User: An arginine near the start of the target chain offers a positive charge, a long stem to pack against and a backbone that accepts hydrogen bonds. How does a nanobody meet it? The target is large ribosomal subunit protein uL23 from Bacilli.

Target sequence: MDARDIILRPVITEQTMGDLDDKRYTFEVDVRATKPQIKRAVEEIFDVQVEKINTANVRGKLKRQGRFVGYTKKSKKAIVKLSAASKDIQLFNEN

Starting nanobody: QVQLQESGGGLVQPGGSLRLSCAASGTTEDLFNMGWYRQAPGKERELVASIIGESYIDYAESVEGRFTISRDNVKNTLYLQMNSLKPEDTAMYYCRDNWTDSWGQGTQVTVSS

Co-folded model of the target and the binder:
């Protein structure tokens, strides 16, 4: 699985913005990606050192649109902890 | 639902330049992981350039040094500047958003003398 197909987007909330101070980054990732694949992808793309990865599968939610009912897409989240010596991932460019 | 629309393709002589644009709509979120792909007749679709965030950029070896990917987050638009074009660059060029696996309709680039 190509590294560029694994890391889909950052998960940005008030909580995850706070986690950045601890070198923890939360991404939505391909649901088929394993922890070793995610580690390699993050290190390759961002040129960083990953200390630890935790993942969580997020079940699709039941949604109602008028008289139609369906589930939202499954997703997988990865919480990536960088080693203390690693440089940070720049999610947003201040230039 | 994310919608992508490419523009800027055309016919150009070898050594010429083109700038492709990909306008994204149907979302209020910034698209983080995007790229340009191309497909020549009889060949598989291949990655040309990718951009993750604003500064994590990668190019196919065949276009490195000649093509530049960039984006404008205010306009939600992805660009591909193509310089020193060669006949082997002839292909349909597609914009992709990896988060939703959305593709544009493509814009044709033809490099011919």
């Amino acid at each position: 699985m190509d590294a560029r197909d694994i890391i889909l987007r950052p998960v940005i909330t008030e909580q995850t913005m706070g986690d950045l101070d601890d070198k923890r980054y939360t991404f939505e990732v391909d649901v088929r990606a394993t922890k070793p694949q995610i580690k390699r992808a993050v290190e390759e793309i961002f040129d960083v050192q990953v200390e630890k990865i935790n993942t969580a599968n997020v079940r699709g939610k039941l949604k109602r649109q008028g008289r139609f009912v369906g589930y939202t897409k499954k997703s997988k989240k990865a919480i990536v902890k960088l080693s203390a010596a690693s440089k940070d991932i720049q999610l947003f460019n201040e230039n | 639902q994310v919608q992508l629309q490419e523009s800027g393709g055309g016919l150009v002589q070898p050594g010429g330049s083109l700038r492709l644009s990909c306008a994204a709509s149907g979302t209020t979120e910034d698209l983080f992981n995007m790229g340009w792909y191309r497909q020549a007749p009889g060949k598989e679709r291949e990655l040309v350039a990718s951009i993750i965030g604003e500064s994590y950029i990668d190019y196919a070896e065949s276009v490195e040094g000649r093509f530049t990917i960039s984006r404008d987050n205010v306009k939600n638009t992805l660009y591909l500047q193509m310089n020193s074009l060669k006949p082997e660059d002839t292909a349909m060029y597609y914009c992709r958003d990896n988060w939703t696996d959305s593709w544009g309709q493509g814009t044709q680039v033809t490099v011919s003398s």

Expert: That arginine is R4, numbering sequentially along each chain rather than by an antibody scheme. The nanobody's L47 and I52 pack against it, D58 pairs with its charge, and N33 and N98 hydrogen-bond to its backbone. Nearby, the nanobody's F32 lies against target R9, P10, F27, F46 and L91. Every structure and binding effect here is predicted by computation, not measured. Each trial is compared with the baseline, the best design so far.

User: The first trial combines N33W and E54D. In CDR1, N33 hydrogen-bonds to the backbone of target R4 and I7; in CDR2, E54 rests against target N93. What happens?

Expert: The variant ranks far worse, with no reliable pose. Tryptophan probably cannot reproduce a small amide's backbone bonds, though E54D may share the blame.

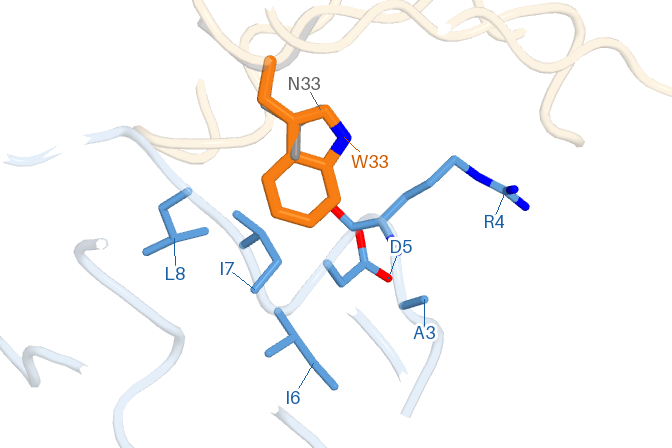
N33W overlaid on the baseline pose near target R4 and I7, with the old side chain gray, the new one orange and target residues blue. Here and below, any dashes link polar atoms that lie close in one sampled model; the text follows the consensus of the predictions, so the two can differ.

User: What about S50I with E54A, both in CDR2? S50 only grazes target R4, and E54 contacts target N93.

Expert: This pair ranks better and becomes the baseline. I50 packs against R4, as Y56 now does, while L47 loses that contact. A54 nestles against target Q90, F92 and N93 and forms a backbone-to-backbone hydrogen bond with L91. A short side chain may let the loops approach closely, but either swap could explain the gain.

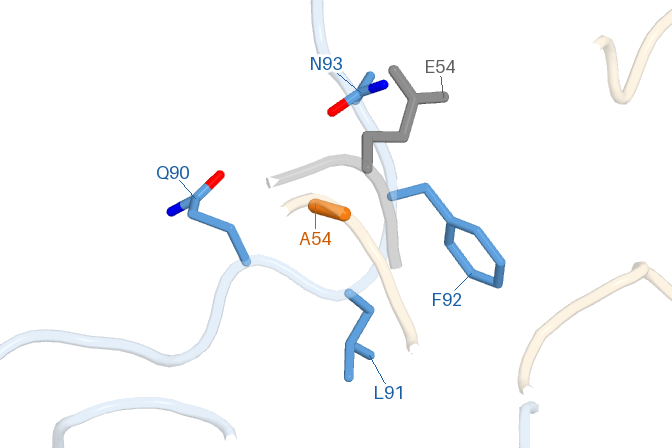
E54A beside target Q90, L91, F92 and N93.

User: In CDR3, N98 hydrogen-bonds to target D5 and the backbone of R4. How does N98Y fare?

Expert: Far worse is how it ranks, and no dependable pose emerges. This baseline may rely on the amide's bonds, or lack room for a ring as its loops now sit. N98 stays.

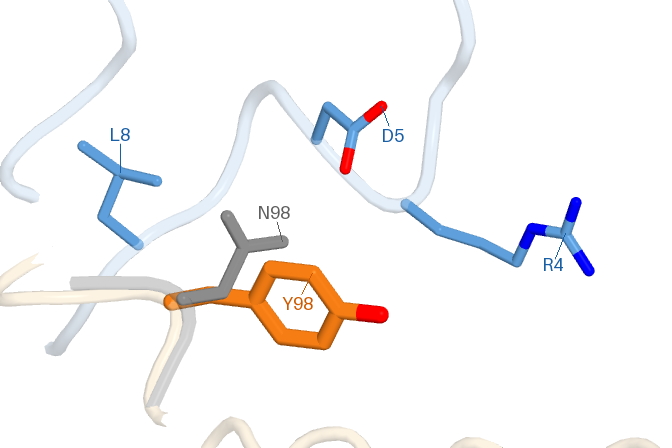
N98Y overlaid on the baseline pose near target R4, D5 and L8.

User: Next come G53A and A54S in CDR2. G53 brushes target L91, while A54 lies along target Q90 to N93.

Expert: The design ranks worse, so neither is kept. A53 packs against target F46 and L91, and S54 keeps alanine's contacts while adding a hydrogen bond to the Q90 backbone. Those additions do not explain the drop; perhaps the turn needs glycine's flexibility.

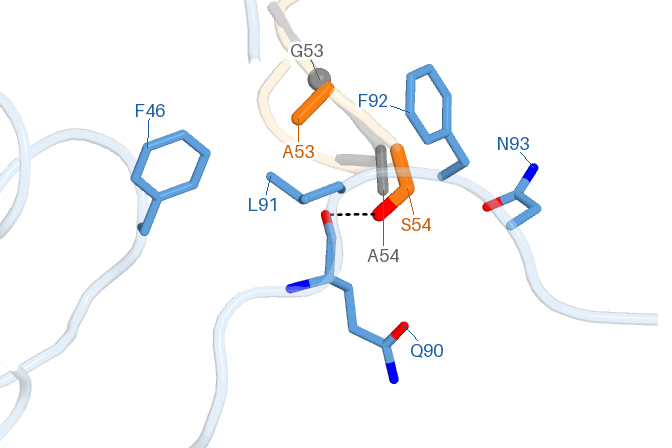
G53A and A54S beside target F46 and Q90 to N93.

User: I50 packs against target R4. What does changing it to its isomer, I50L, do?

Expert: It ranks far worse. L50 still touches R4, but the nanobody's E29 loses its salt bridge with target R9, and N98 loses its hydrogen bonds to R4 and D5. Moving the branch point apparently shifts the fit well beyond this position. The baseline keeps isoleucine.

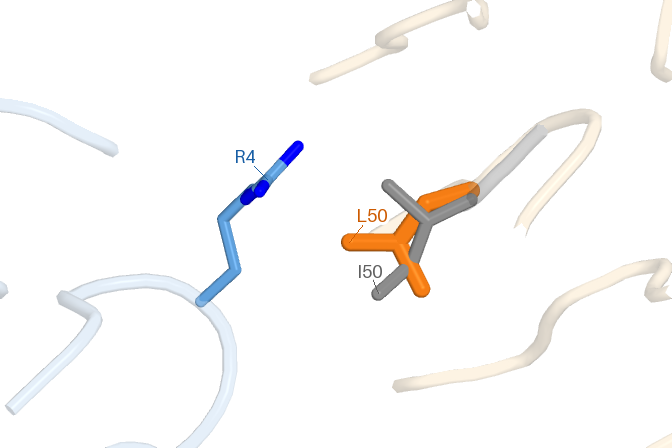
I50L next to target R4.

User: And T100S, in CDR3? T100 has no consistent contact with the target.

Expert: The swap ranks better and is carried forward. S100 makes no lasting contact either, but neighbouring W99 gains packing against target E28, while F32 loses a contact with target L8. The effect is presumably indirect, perhaps through how CDR3 settles without threonine's methyl group.

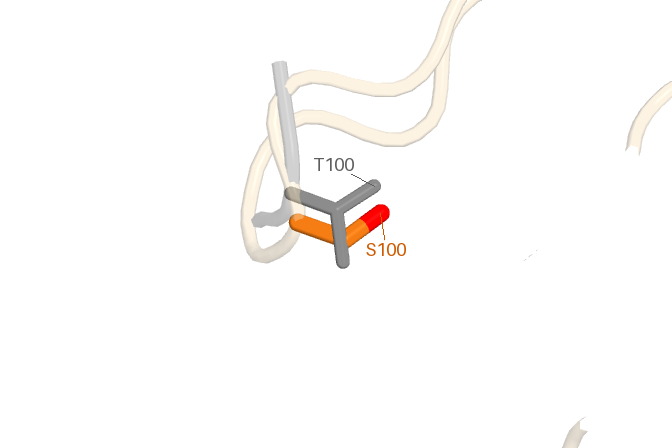
T100S, with no target residue close enough to draw.

User: Consider L31A with F32D in CDR1. L31 skims target F92, and F32 packs against target R9, P10, F46, L91 and F92.

Expert: Together they rank far worse, leaving no credible pose. Aspartate puts a charge into a largely hydrophobic patch that a ring had filled. That is the likelier cause, although L31A is not tested separately.

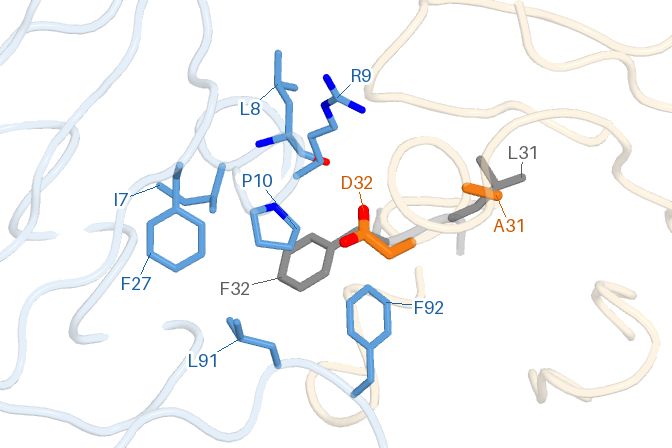
L31A and F32D overlaid on the baseline pose near target R9, P10, L91 and F92.

User: Another trial pairs F32V, at that same patch, with R96H in CDR3. R96 now only just reaches target D5.

Expert: Again the variant ranks far worse and cannot be placed with confidence. Valine is hydrophobic but probably too short to span the patch. R96H, which largely removes a positive charge near D5, could also contribute.

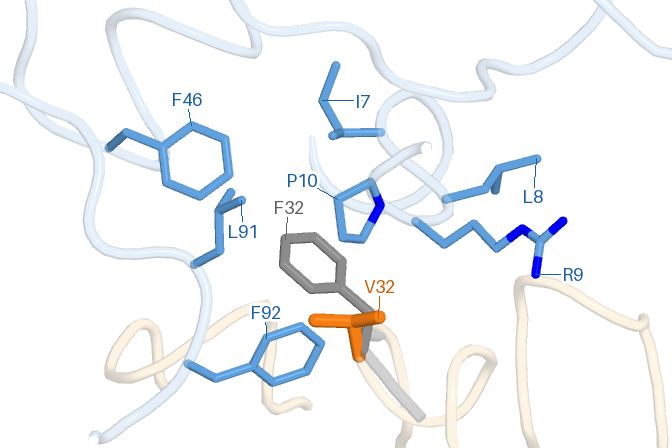
F32V overlaid on the baseline pose near target P10, F46, L91 and F92.

User: How about I52L and G53S in CDR2? I52 packs against target R4 and I45, and G53 lightly touches target L91.

Expert: With no settled pose, this one ranks far worse. Leucine changes the shape pressed against the target's helices, and serine adds a side chain where there was none. Either might upset a close fit.

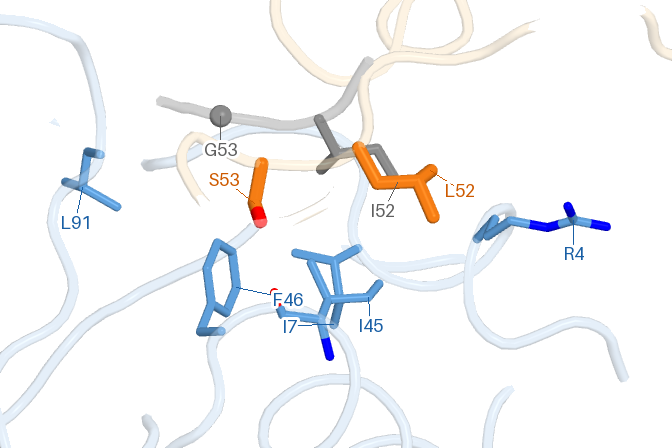
I52L and G53S overlaid on the baseline pose near target R4, I45, F46 and L91.

User: Then there is G53R with Y56F, also in CDR2. G53 sits at the edge of target L91, and Y56 packs against target R4 and I45.

Expert: The result ranks far worse, and its pose is uncertain. Arginine may crowd the turn, while phenylalanine gives up a hydroxyl. Every variant replacing G53 has fallen behind, which suggests glycine matters, though each carries another swap.

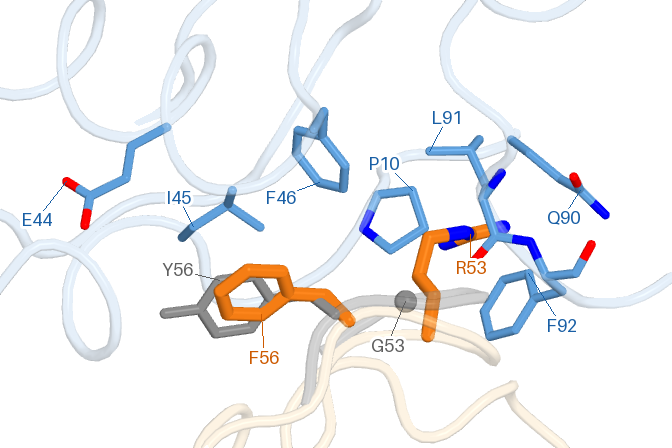
G53R and Y56F overlaid on the baseline pose near target I45, F46 and L91.

User: What of N98Y together with W99Y in CDR3? N98 hydrogen-bonds to target D5 and touches L8. W99 packs against target L8, R9 and E28, and hydrogen-bonds to E28.

Expert: They rank far worse, without a trustworthy pose. Tyrosine offers the target's strands less surface than tryptophan does, but N98Y alone caused a similar fall earlier, so the cost of W99Y is unknown.

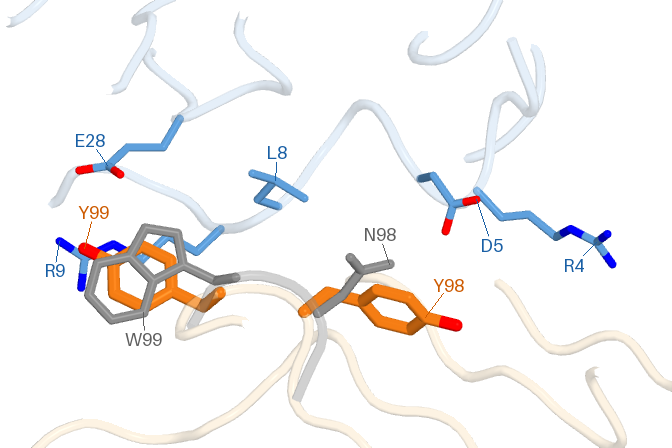
N98Y and W99Y overlaid on the baseline pose near target D5, L8, R9 and E28.

User: Now take E29S and I50R. E29, in CDR1, forms a salt bridge with target R9, and I50 packs against target R4.

Expert: This combination ranks better, and both swaps join the baseline. S29 touches R9 without the charge pairing. R50 still packs against R4 and adds a salt bridge with target D5; Y56 gains a hydrogen bond to R4 as D58 loses its salt bridge there. Arginine's long stem and charged tip plausibly suit the adjacent R4 and D5, though its share of the gain is not isolated.

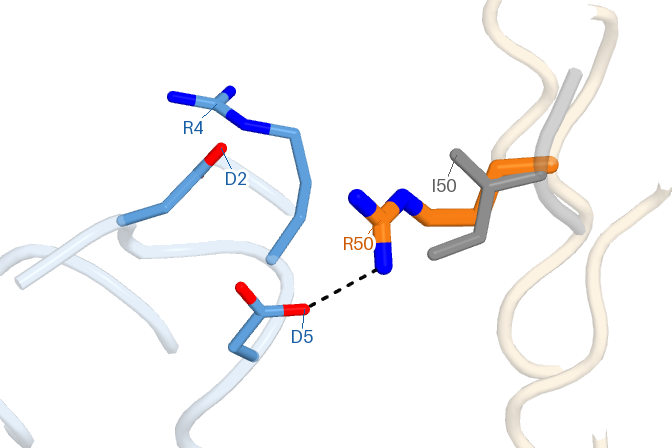
I50R beside target D2, R4 and D5.

User: T28, in CDR1, makes only a glancing contact with target R9. Where does T28I land?

Expert: It ranks about the same, and the baseline stands. I28 has no steady contact, while the nanobody's D30 picks up a salt bridge with R9 and S29 lets go of it. This position seems peripheral.

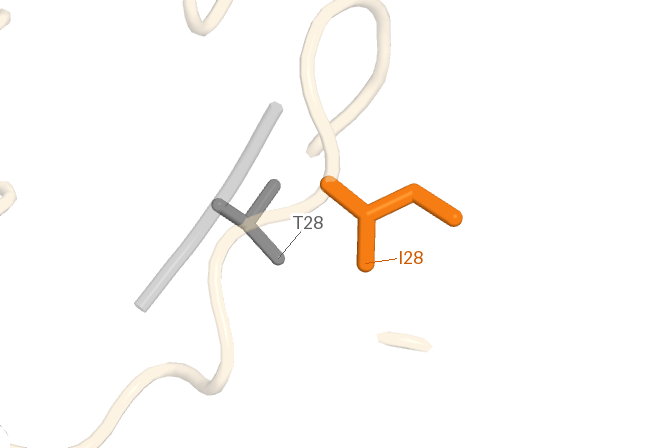
T28I, with no target residue near enough to show.

User: What happens with R50E and D58Y in CDR2? R50 packs against target R4 and pairs with D5, while D58 hardly reaches R4.

Expert: The design ranks far worse, even though E50 forms a salt bridge with R4 and Y58 packs against it. Target D5 loses both its salt bridge with position 50 and its hydrogen bond from N98, and Y56's bond to R4 goes too. Serving R4 at the expense of D5 may be a poor trade, but the added tyrosine could also be responsible.

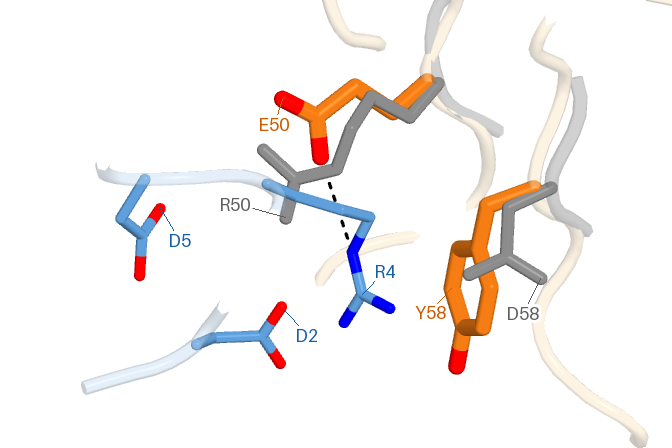
R50E and D58Y beside target D2, R4 and D5.

User: How do N33E and A54G fare? N33 still bonds to the backbone of target R4 and I7, and A54 lies along target Q90 to N93.

Expert: They rank far worse, and no convincing pose is found. Glutamate cannot donate hydrogen bonds to backbone carbonyls as asparagine can, and glycine removes a packing methyl group. Both may hurt.

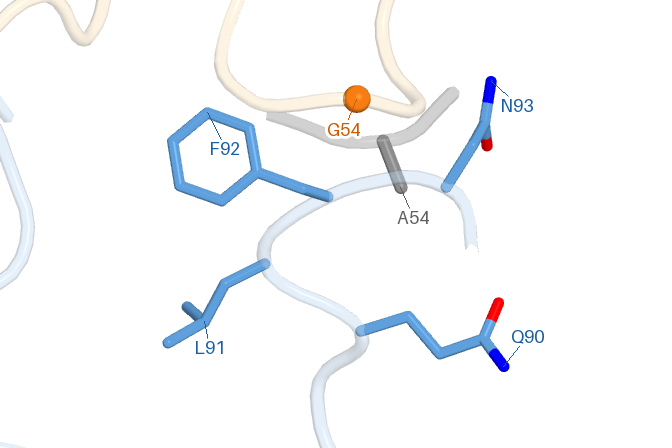
A54G overlaid on the baseline pose beside target Q90, L91, F92 and N93.

User: And N33R with R50Y? N33 holds that same stretch of target backbone, and R50 contacts target R4 and D5.

Expert: This pair also ranks far worse, with its placement unresolved. Arginine can donate hydrogen bonds but is probably too long for position 33, and tyrosine cannot form a salt bridge with D5. The two effects cannot be separated.

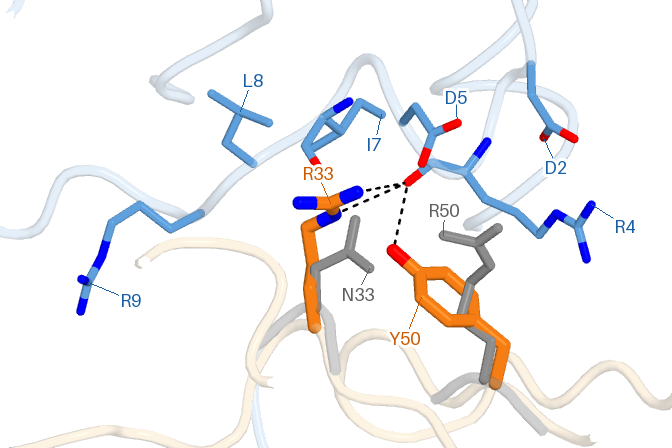
N33R and R50Y overlaid on the baseline pose near target R4, D5 and I7.

User: What about L31F in CDR1 with N98Y in CDR3? L31 has no stable target contact now, and N98 hydrogen-bonds to target D5.

Expert: The variant ranks better and becomes the baseline. F31 has no stable contact either, while Y98 packs against D5. D58 regains its salt bridge with target R4, and framework N73 meets target F92, although Y56 loses its bond to R4 and R50 sits close to R4's like charge. N98Y fared badly before, so context matters. Perhaps R50 now satisfies D5 and frees position 98, or F31 reshapes CDR1.

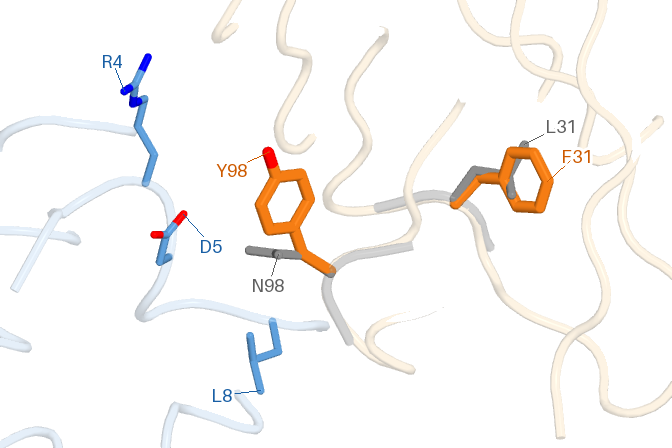
L31F and N98Y, with target R4, D5 and L8.

User: Which design is best overall?

Expert: That last one, carrying E29S, L31F, S50R, E54A, N98Y and T100S. It ranks far better than the start, with a confidently predicted interface.

Final nanobody: QVQLQESGGGLVQPGGSLRLSCAASGTTSDFFNMGWYRQAPGKERELVARIIGASYIDYAESVEGRFTISRDNVKNTLYLQMNSLKPEDTAMYYCRDYWSDSWGQGTQVTVSS

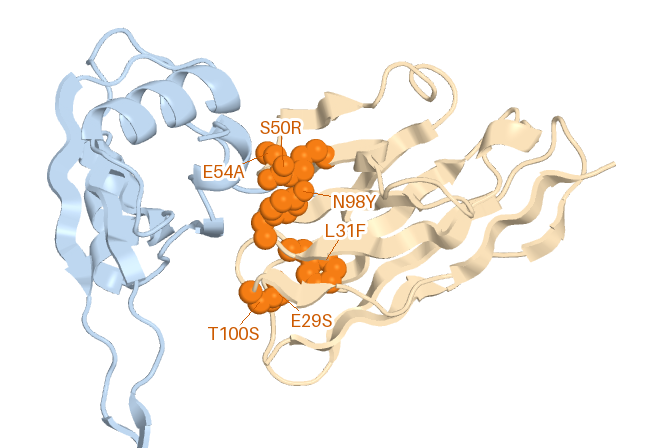
The final complex, with the target pale blue, the nanobody pale orange and side chains that differ from the start as orange spheres.

User: So what does this target want from a binder?

Expert: The predictions favor surrounding the target's helical R4 and D5. In the nanobody, I52 and Y56 pack against R4 and I45, D58 pairs with R4, R50 pairs with D5, and the compact amide of N33 bonds to the backbone of R4 and I7. They also favor an aromatic ring at nanobody position 32 for the patch around target P10, F46, L91 and F92, and glycine then alanine at 53 and 54 beside the target's Q90 to N93 loop. On the target's strands, W99 covers L8 and R9 and bonds to E28, while D30 pairs with R9.

The predictions argue against leucine at 50 and against tyrosine at 98 without the accompanying changes. Less firmly, since these swaps come in pairs, they discourage a small or charged residue at 32, a bulky or charged one at 33, any side chain at 53 and an acid at 50.